Researcher: The surface this nanobody covers is a largely helical patch on the FAD assembly factor SdhE from Hyphomicrobium album, with nonpolar side chains lying among charged ones.

The target sequence is MQDDLETRRRRAAYRAAHRGTKEMDIVLGRYAEARLASMSPTELAVFERLLALPDPLLNQWFTQGSVVDAGEFAGLIDGLRAHHGLSQLAAGEGFETK

The starting binder is QVQLQESGGGLVQAGGSLRLSCAASGSIADADTMTWYRQAPGKQREWVATMIRGGSTFYASSVEGRFTLSRDNAKNTVYLQMNSLKPEDTAVYYCNLDIDFDQYWGQGTQVTVSS

A model of the two together, with the target as the first chain:
Amino acid sequence: MQDDLETRRRRAAYRAAHRGTKEMDIVLGRYAEARLASMSPTELAVFERLLALPDPLLNQWFTQGSVVDAGEFAGLIDGLRAHHGLSQLAAGEGFETK
Amino acid sequence: QVQLQESGGGLVQAGGSLRLSCAASGSIADADTMTWYRQAPGKQREWVATMIRGGSTFYASSVEGRFTLSRDNAKNTVYLQMNSLKPEDTAVYYCNLDIDFDQYWGQGTQVTVSS
Repeated sequence: MQDDLETRRRRAAYRAAHRGTKEMDIVLGRYAEARLASMSPTELAVFERLLALPDPLLNQWFTQGSVVDAGEFAGLIDGLRAHHGLSQLAAGEGFETK
Repeated sequence: QVQLQESGGGLVQAGGSLRLSCAASGSIADADTMTWYRQAPGKQREWVATMIRGGSTFYASSVEGRFTLSRDNAKNTVYLQMNSLKPEDTAVYYCNLDIDFDQYWGQGTQVTVSS
């Protein structure tokens, strides 16, 4: 159904920006704003599943500097870190994947 | 509407094991996440473990290697196997399901680990 995809994108954007912690709202909200329109249905499905995860788990992945244990989410987490890390580049090695 | 009921809590000595169950009144096959939280007296609720659709599991560092999530879709039940229990694991344990961004919570089951 056509409303499924566009409706899903709008819901994902809302949920990314309204998680209840300021840091995660900013990180996920900005990424959603930049990328949701270009996600394929398969990519959107993975993003929707990531949005269902508890903030402590997401924060653990963001702060550890490695996403090796993130499974299907590893690419998304890398992308989120890269998008956020452009403003944090002065910290050096925290930006790169691994 | 899905209703959740935790069970399997109790009193156990340090080093012991317990298995918590979270029985759902409806299918868990469509759940996006199945999560355990815990809350000790006077503390904020703490994330313990999450299973996602597809079966991958993730754990808080304080329990990794000691706790194991599993599920039985035919029984609509999520399990938390807790081994090598410590007094610090004493808390009320809550089951949570997220189904299409609707949150469902159990009422909690008490786990008490004596030293």

How do they meet?

Modeller: The binder's T33, in CDR1, rests against target A52 and L53, and its framework W47 covers target P54, P56 and L57. In CDR2, I52 meets target F73, and F58 lies against target L57, W61 and A70. In CDR3, F101 reaches target R15, L51 and A52. Numbering is sequential along each chain, with no antibody scheme. All structures and outcomes here are computed predictions, plausible but unverified by measurement.

Researcher: Binder T35, in CDR1, only grazes target P54. Can you tell me whether T35K damages the interface?

Modeller: No, predicted binding holds. The lysine settles against P54, and binder D32, W47 and T50 gain contacts with target R49, Q60 and L57, respectively. These bring no clear benefit, so the starting sequence remains the working design.

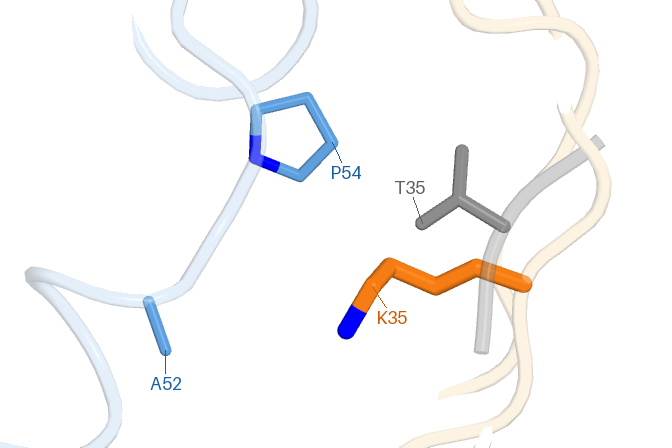
T35K beside target A52 and P54, with the old side chain gray, the new one orange and target residues blue. The close-ups each come from a single predicted structure, whose polar contacts are dashed; the text follows the consensus of the predictions, so the two can differ.

Researcher: Would T35W, replacing the same light touch on target P54, be expected to raise or lower binding?

Modeller: Lower it, most likely. Tryptophan presses against P54, but binder F101 loses target L51. The bulky ring may disturb how the neighboring loop sits.

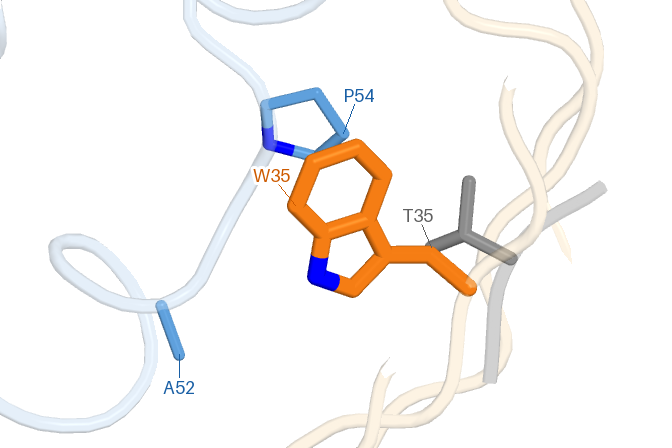
T35W beside target A52 and P54.

Researcher: Binder F58 lies against target L57, W61 and A70. Verdict on F58Y?

Modeller: Neutral, as modelled. Tyrosine keeps the same partners, which suggests that the ring does the work and the hydroxyl adds little. F58 stays.

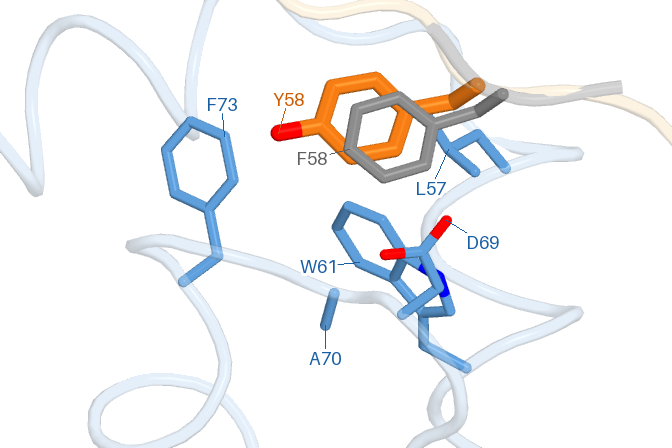
F58Y with target L57, W61, D69, A70 and F73.

Researcher: Would F58R, putting a charge where that ring meets the target, be a step backward?

Modeller: No, the prediction is more like standing still. Arginine keeps target L57 and W61 but loses A70, while binder W47, T50 and I52 pick up target Q60, L57 and L53, respectively. Its flat guanidinium group may partly stand in for the ring. The mutation is not carried forward.

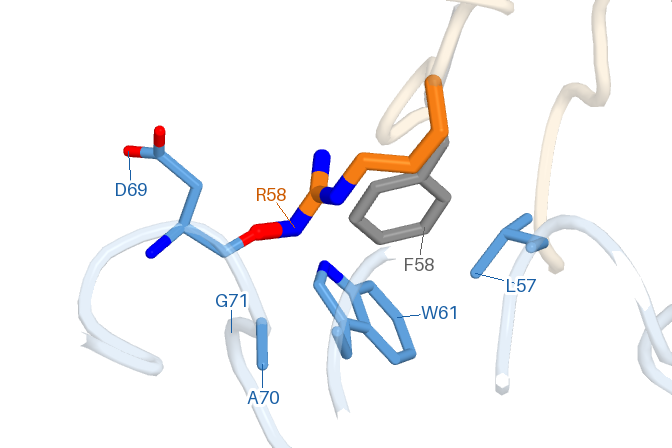
F58R with target L57, W61, D69, A70 and G71.

Researcher: Does F58L, at that same contact with target L57, W61 and A70, damage the interface?

Modeller: Yes, predicted binding suffers badly. The binder can no longer be placed reliably on the target, so there are no new contacts to interpret. Hydrophobic character alone seems insufficient here, perhaps because leucine lacks the ring's reach and flat face.

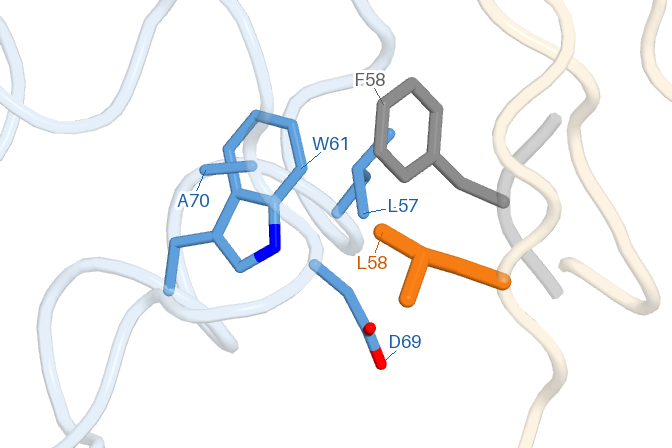
F58L with target L57, W61, D69 and A70.

Researcher: Binder T35 still just brushes target P54. Relative to the working design, should T35N raise or lower binding?

Modeller: Raise it, according to the prediction, and N35 enters the working design. Asparagine also only brushes P54, so the contacts don't explain the gain. A compact polar amide may simply suit this spot.

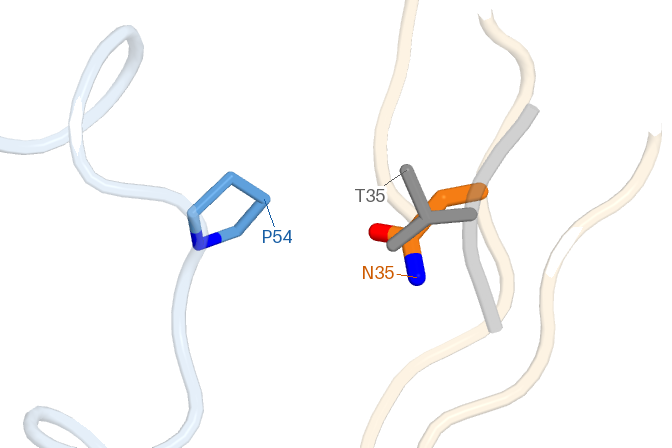
T35N beside target P54.

Researcher: In that design, binder T50 in CDR2 sits against target P54 and L57. Your verdict on T50S?

Modeller: Predicted to be detrimental. Serine hardly reaches either residue. Binder S61 also loses its backbone hydrogen bond to target Q60, and binder E64 moves away from target D69. Threonine's methyl group probably fills space against the nonpolar pair and helps seat the binder.

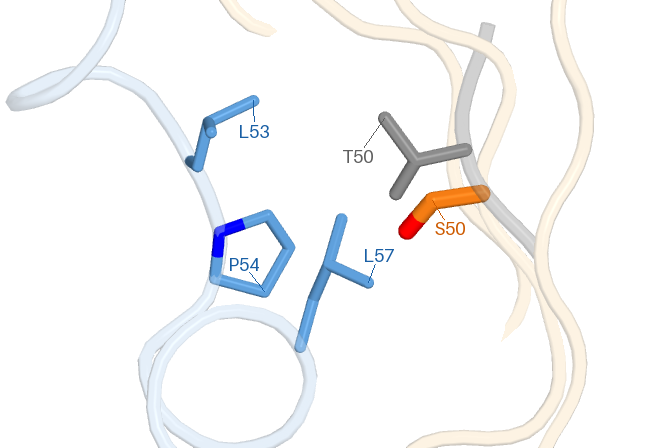
T50S with target L53, P54 and L57.

Researcher: Binder I52 now only skims target L53, E72 and F73. Would I52T be a step backward?

Modeller: No, a predicted step forward, and T52 joins N35 in the working design. Threonine still skims L53 and F73 and adds no contact that explains the gain. A smaller, more polar residue may be preferable where isoleucine is poorly buried.

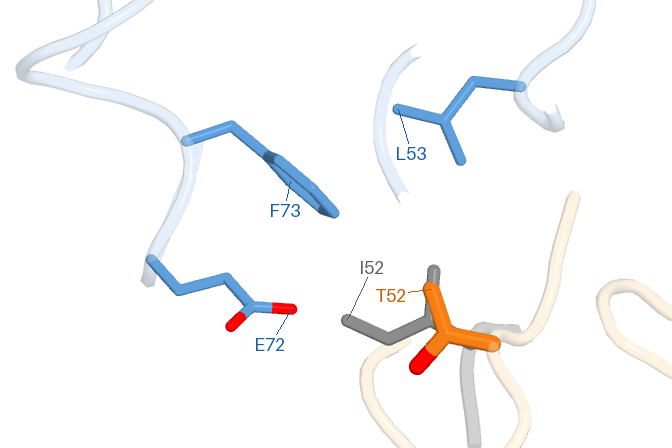
I52T with target L53, E72 and F73.

Researcher: Binder T33 rests on target A52 and L53. Can you say whether T33L harms the interface?

Modeller: Yes, binding is expected to suffer. Leucine keeps both partners, but binder T50 loses target P54. The longer side chain may hold this part of the binder away from the surface.

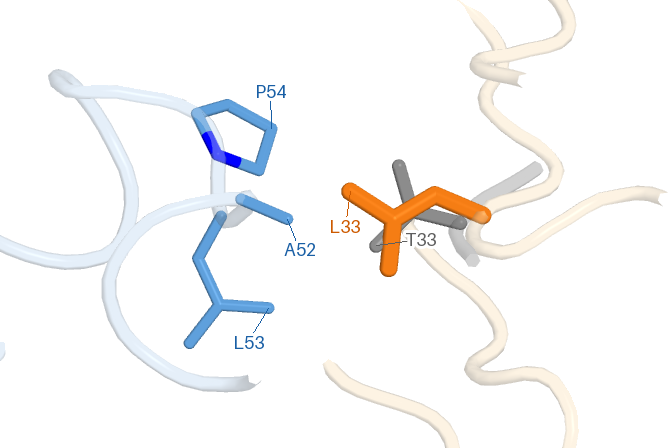
T33L with target A52, L53 and P54.

Researcher: Binder R53, in CDR2, has no lasting contact with the target. Would R53N raise or lower binding?

Modeller: Neither; modelled binding is about unchanged. Asparagine finds no consistent partner either, so this side chain probably contributes little to the interface. The working design keeps R53.

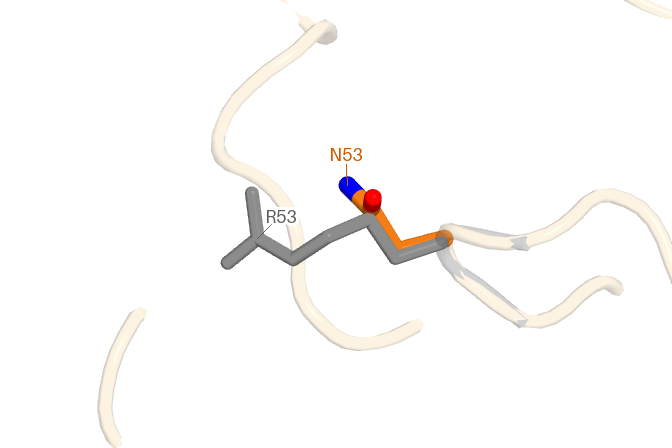
R53N, with no target residue near enough to be drawn.

Researcher: Binder D32, in CDR1, makes glancing contact with target A52. Verdict on D32Y?

Modeller: Strongly detrimental in the prediction. Tyrosine lies against target R49 and A52, and binder T52 closes on target F73. However, binder Y59 and S61 lose their backbone hydrogen bonds to target Q60, and binder E64 leaves target D69. The large ring may tilt the binder, gaining contact at one edge while opening the other.

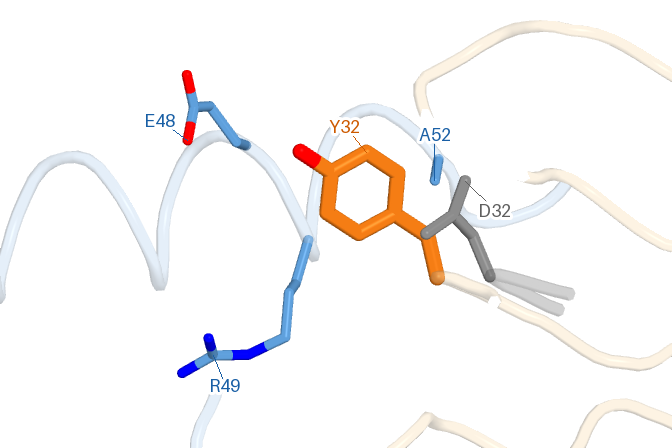
D32Y with target E48, R49 and A52.

Researcher: Binder N35 is only just in touch with target P54. Would N35I set the design back?

Modeller: Yes, predicted binding worsens sharply, although isoleucine fits more closely against P54. With lysine tolerated, asparagine favored, and both tryptophan and isoleucine penalized, this position appears to value a polar group over nonpolar contact.

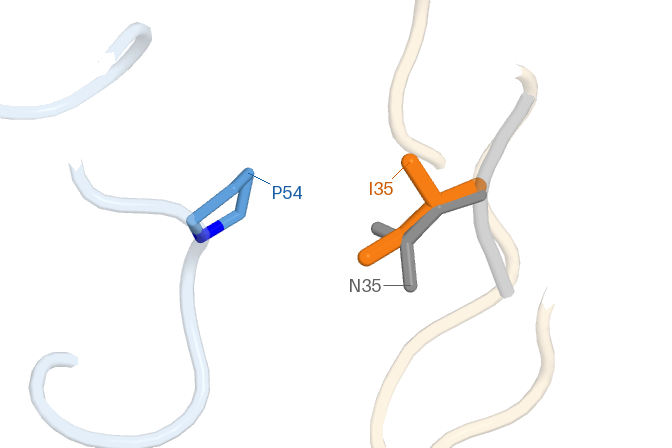
N35I beside target P54.

Researcher: Binder Y59, in CDR2, hydrogen bonds through its backbone to target Q60. Does Y59N damage the interface?

Modeller: No, binding is predicted to hold. The bond survives, presumably because the main chain can supply it with either side chain attached. With nothing gained, Y59 stays.

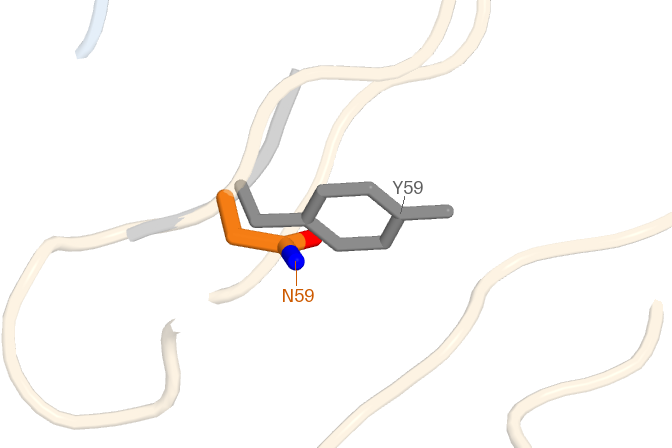
Y59N, with no target residue near enough to be drawn.

Researcher: Binder T33 still contacts target A52 and L53. Would you expect T33V to raise or lower binding?

Modeller: Neither; I expect little change, and T33 stays. Valine keeps target A52 but loses L53, and binder T50 loses target P54. That last loss also occurs with leucine, so it cannot alone explain leucine's penalty. Valine's close match to threonine in size and branching is the likelier distinction.

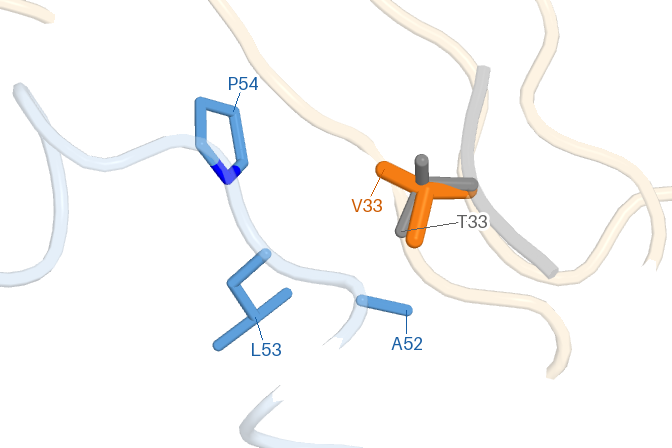
T33V with target A52, L53 and P54.

Researcher: Binder T52 lightly touches target L53 and F73. What is the verdict on T52W?

Modeller: Detrimental, by a large predicted margin. Tryptophan lies against target R49 instead, and binder D32 closes on target A52. Meanwhile binder F58 loses target A70, and binder S61 loses its bond to target Q60. The ring probably cannot fit without shifting the binder, consistent with a preference for a small residue here.

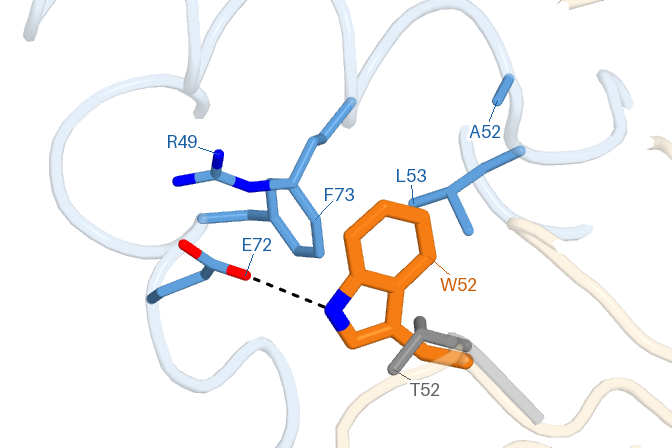
T52W with target R49, A52, L53, E72 and F73.

Researcher: Binder D98, in CDR3, grazes target A52. Would D98N be a step backward?

Modeller: No, a step forward as modelled, and N98 joins the working design. Asparagine forms a hydrogen bond to the backbone of A52. Its amide can donate a hydrogen to a backbone carbonyl, which a charged aspartate cannot, and that likely explains the gain with almost no change in size.

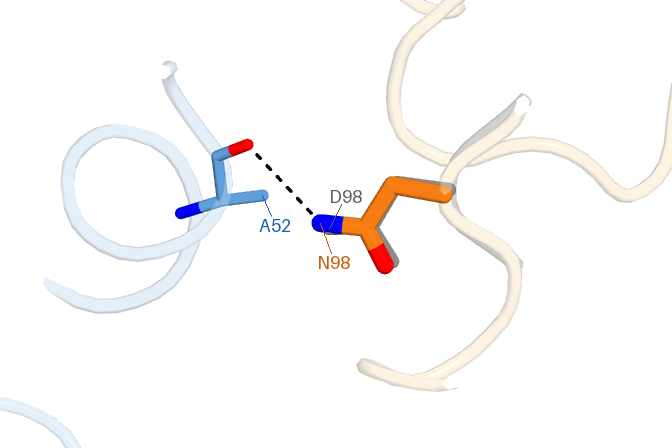
D98N beside target A52.

Researcher: Binder F58 now nestles among target L57, W61, A70 and F73. Can you tell me whether F58K damages the interface?

Modeller: Yes, predicted binding suffers greatly. Lysine keeps L57 and W61 and reaches target D69, but gives up A70 and F73. Arginine is tolerated here, albeit in the starting design, so charge alone is an unlikely cause. Lysine and leucine both lack the flat group that phenylalanine, tyrosine and arginine share, which may be what this patch needs.

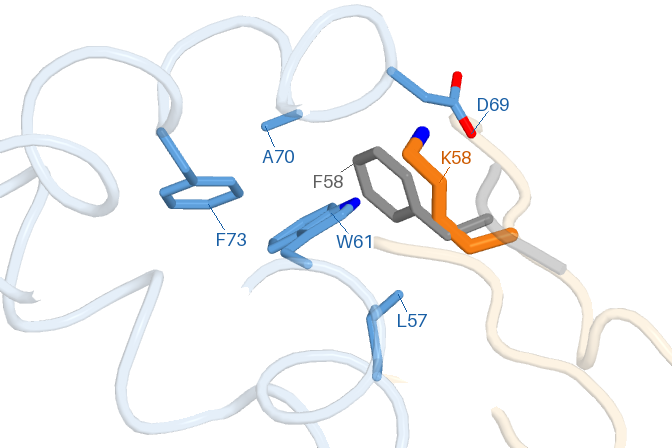
F58K with target L57, W61, D69, A70 and F73.

Researcher: Which design is best overall?

Modeller: The one carrying T35N, I52T and D98N. It is predicted to bind far better than the start, and its interface is modelled with confidence.

Its sequence is QVQLQESGGGLVQAGGSLRLSCAASGSIADADTMNWYRQAPGKQREWVATMTRGGSTFYASSVEGRFTLSRDNAKNTVYLQMNSLKPEDTAVYYCNLNIDFDQYWGQGTQVTVSS

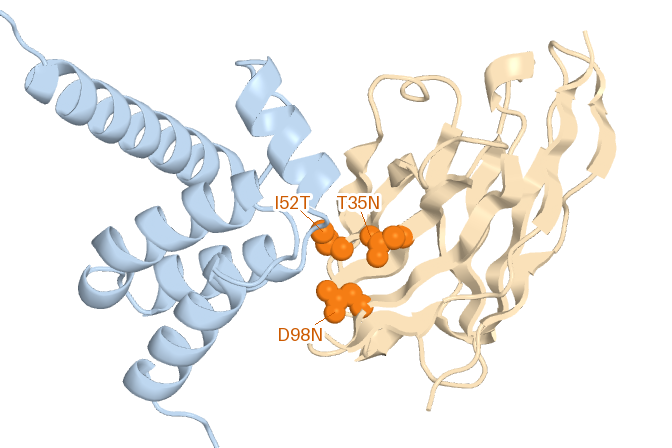
The whole final complex, with the target pale blue, the binder pale orange and the side chains that differ from the start as orange spheres.

Researcher: What does this target want from a binder?

Modeller: The predictions favor a flat side chain at binder position 58, such as phenylalanine against target L57, W61, A70 and F73. They also favor threonine over serine at 50, beside target P54 and L57, and a small branched residue at 33, over target A52. Binder W47 and F101 supply further aromatic contact and binder D100 forms a salt bridge with target R15, though no mutation tests these.

Around that core, the predictions prefer modest polar side chains on the binder: asparagine at 35, threonine at 52, and asparagine at 98 to bond with the backbone of target A52. They disfavor leucine or lysine at 58, leucine at 33, larger hydrophobic residues at 35, and big rings at 32 or 52, which add local contact but cost backbone hydrogen bonding to target Q60.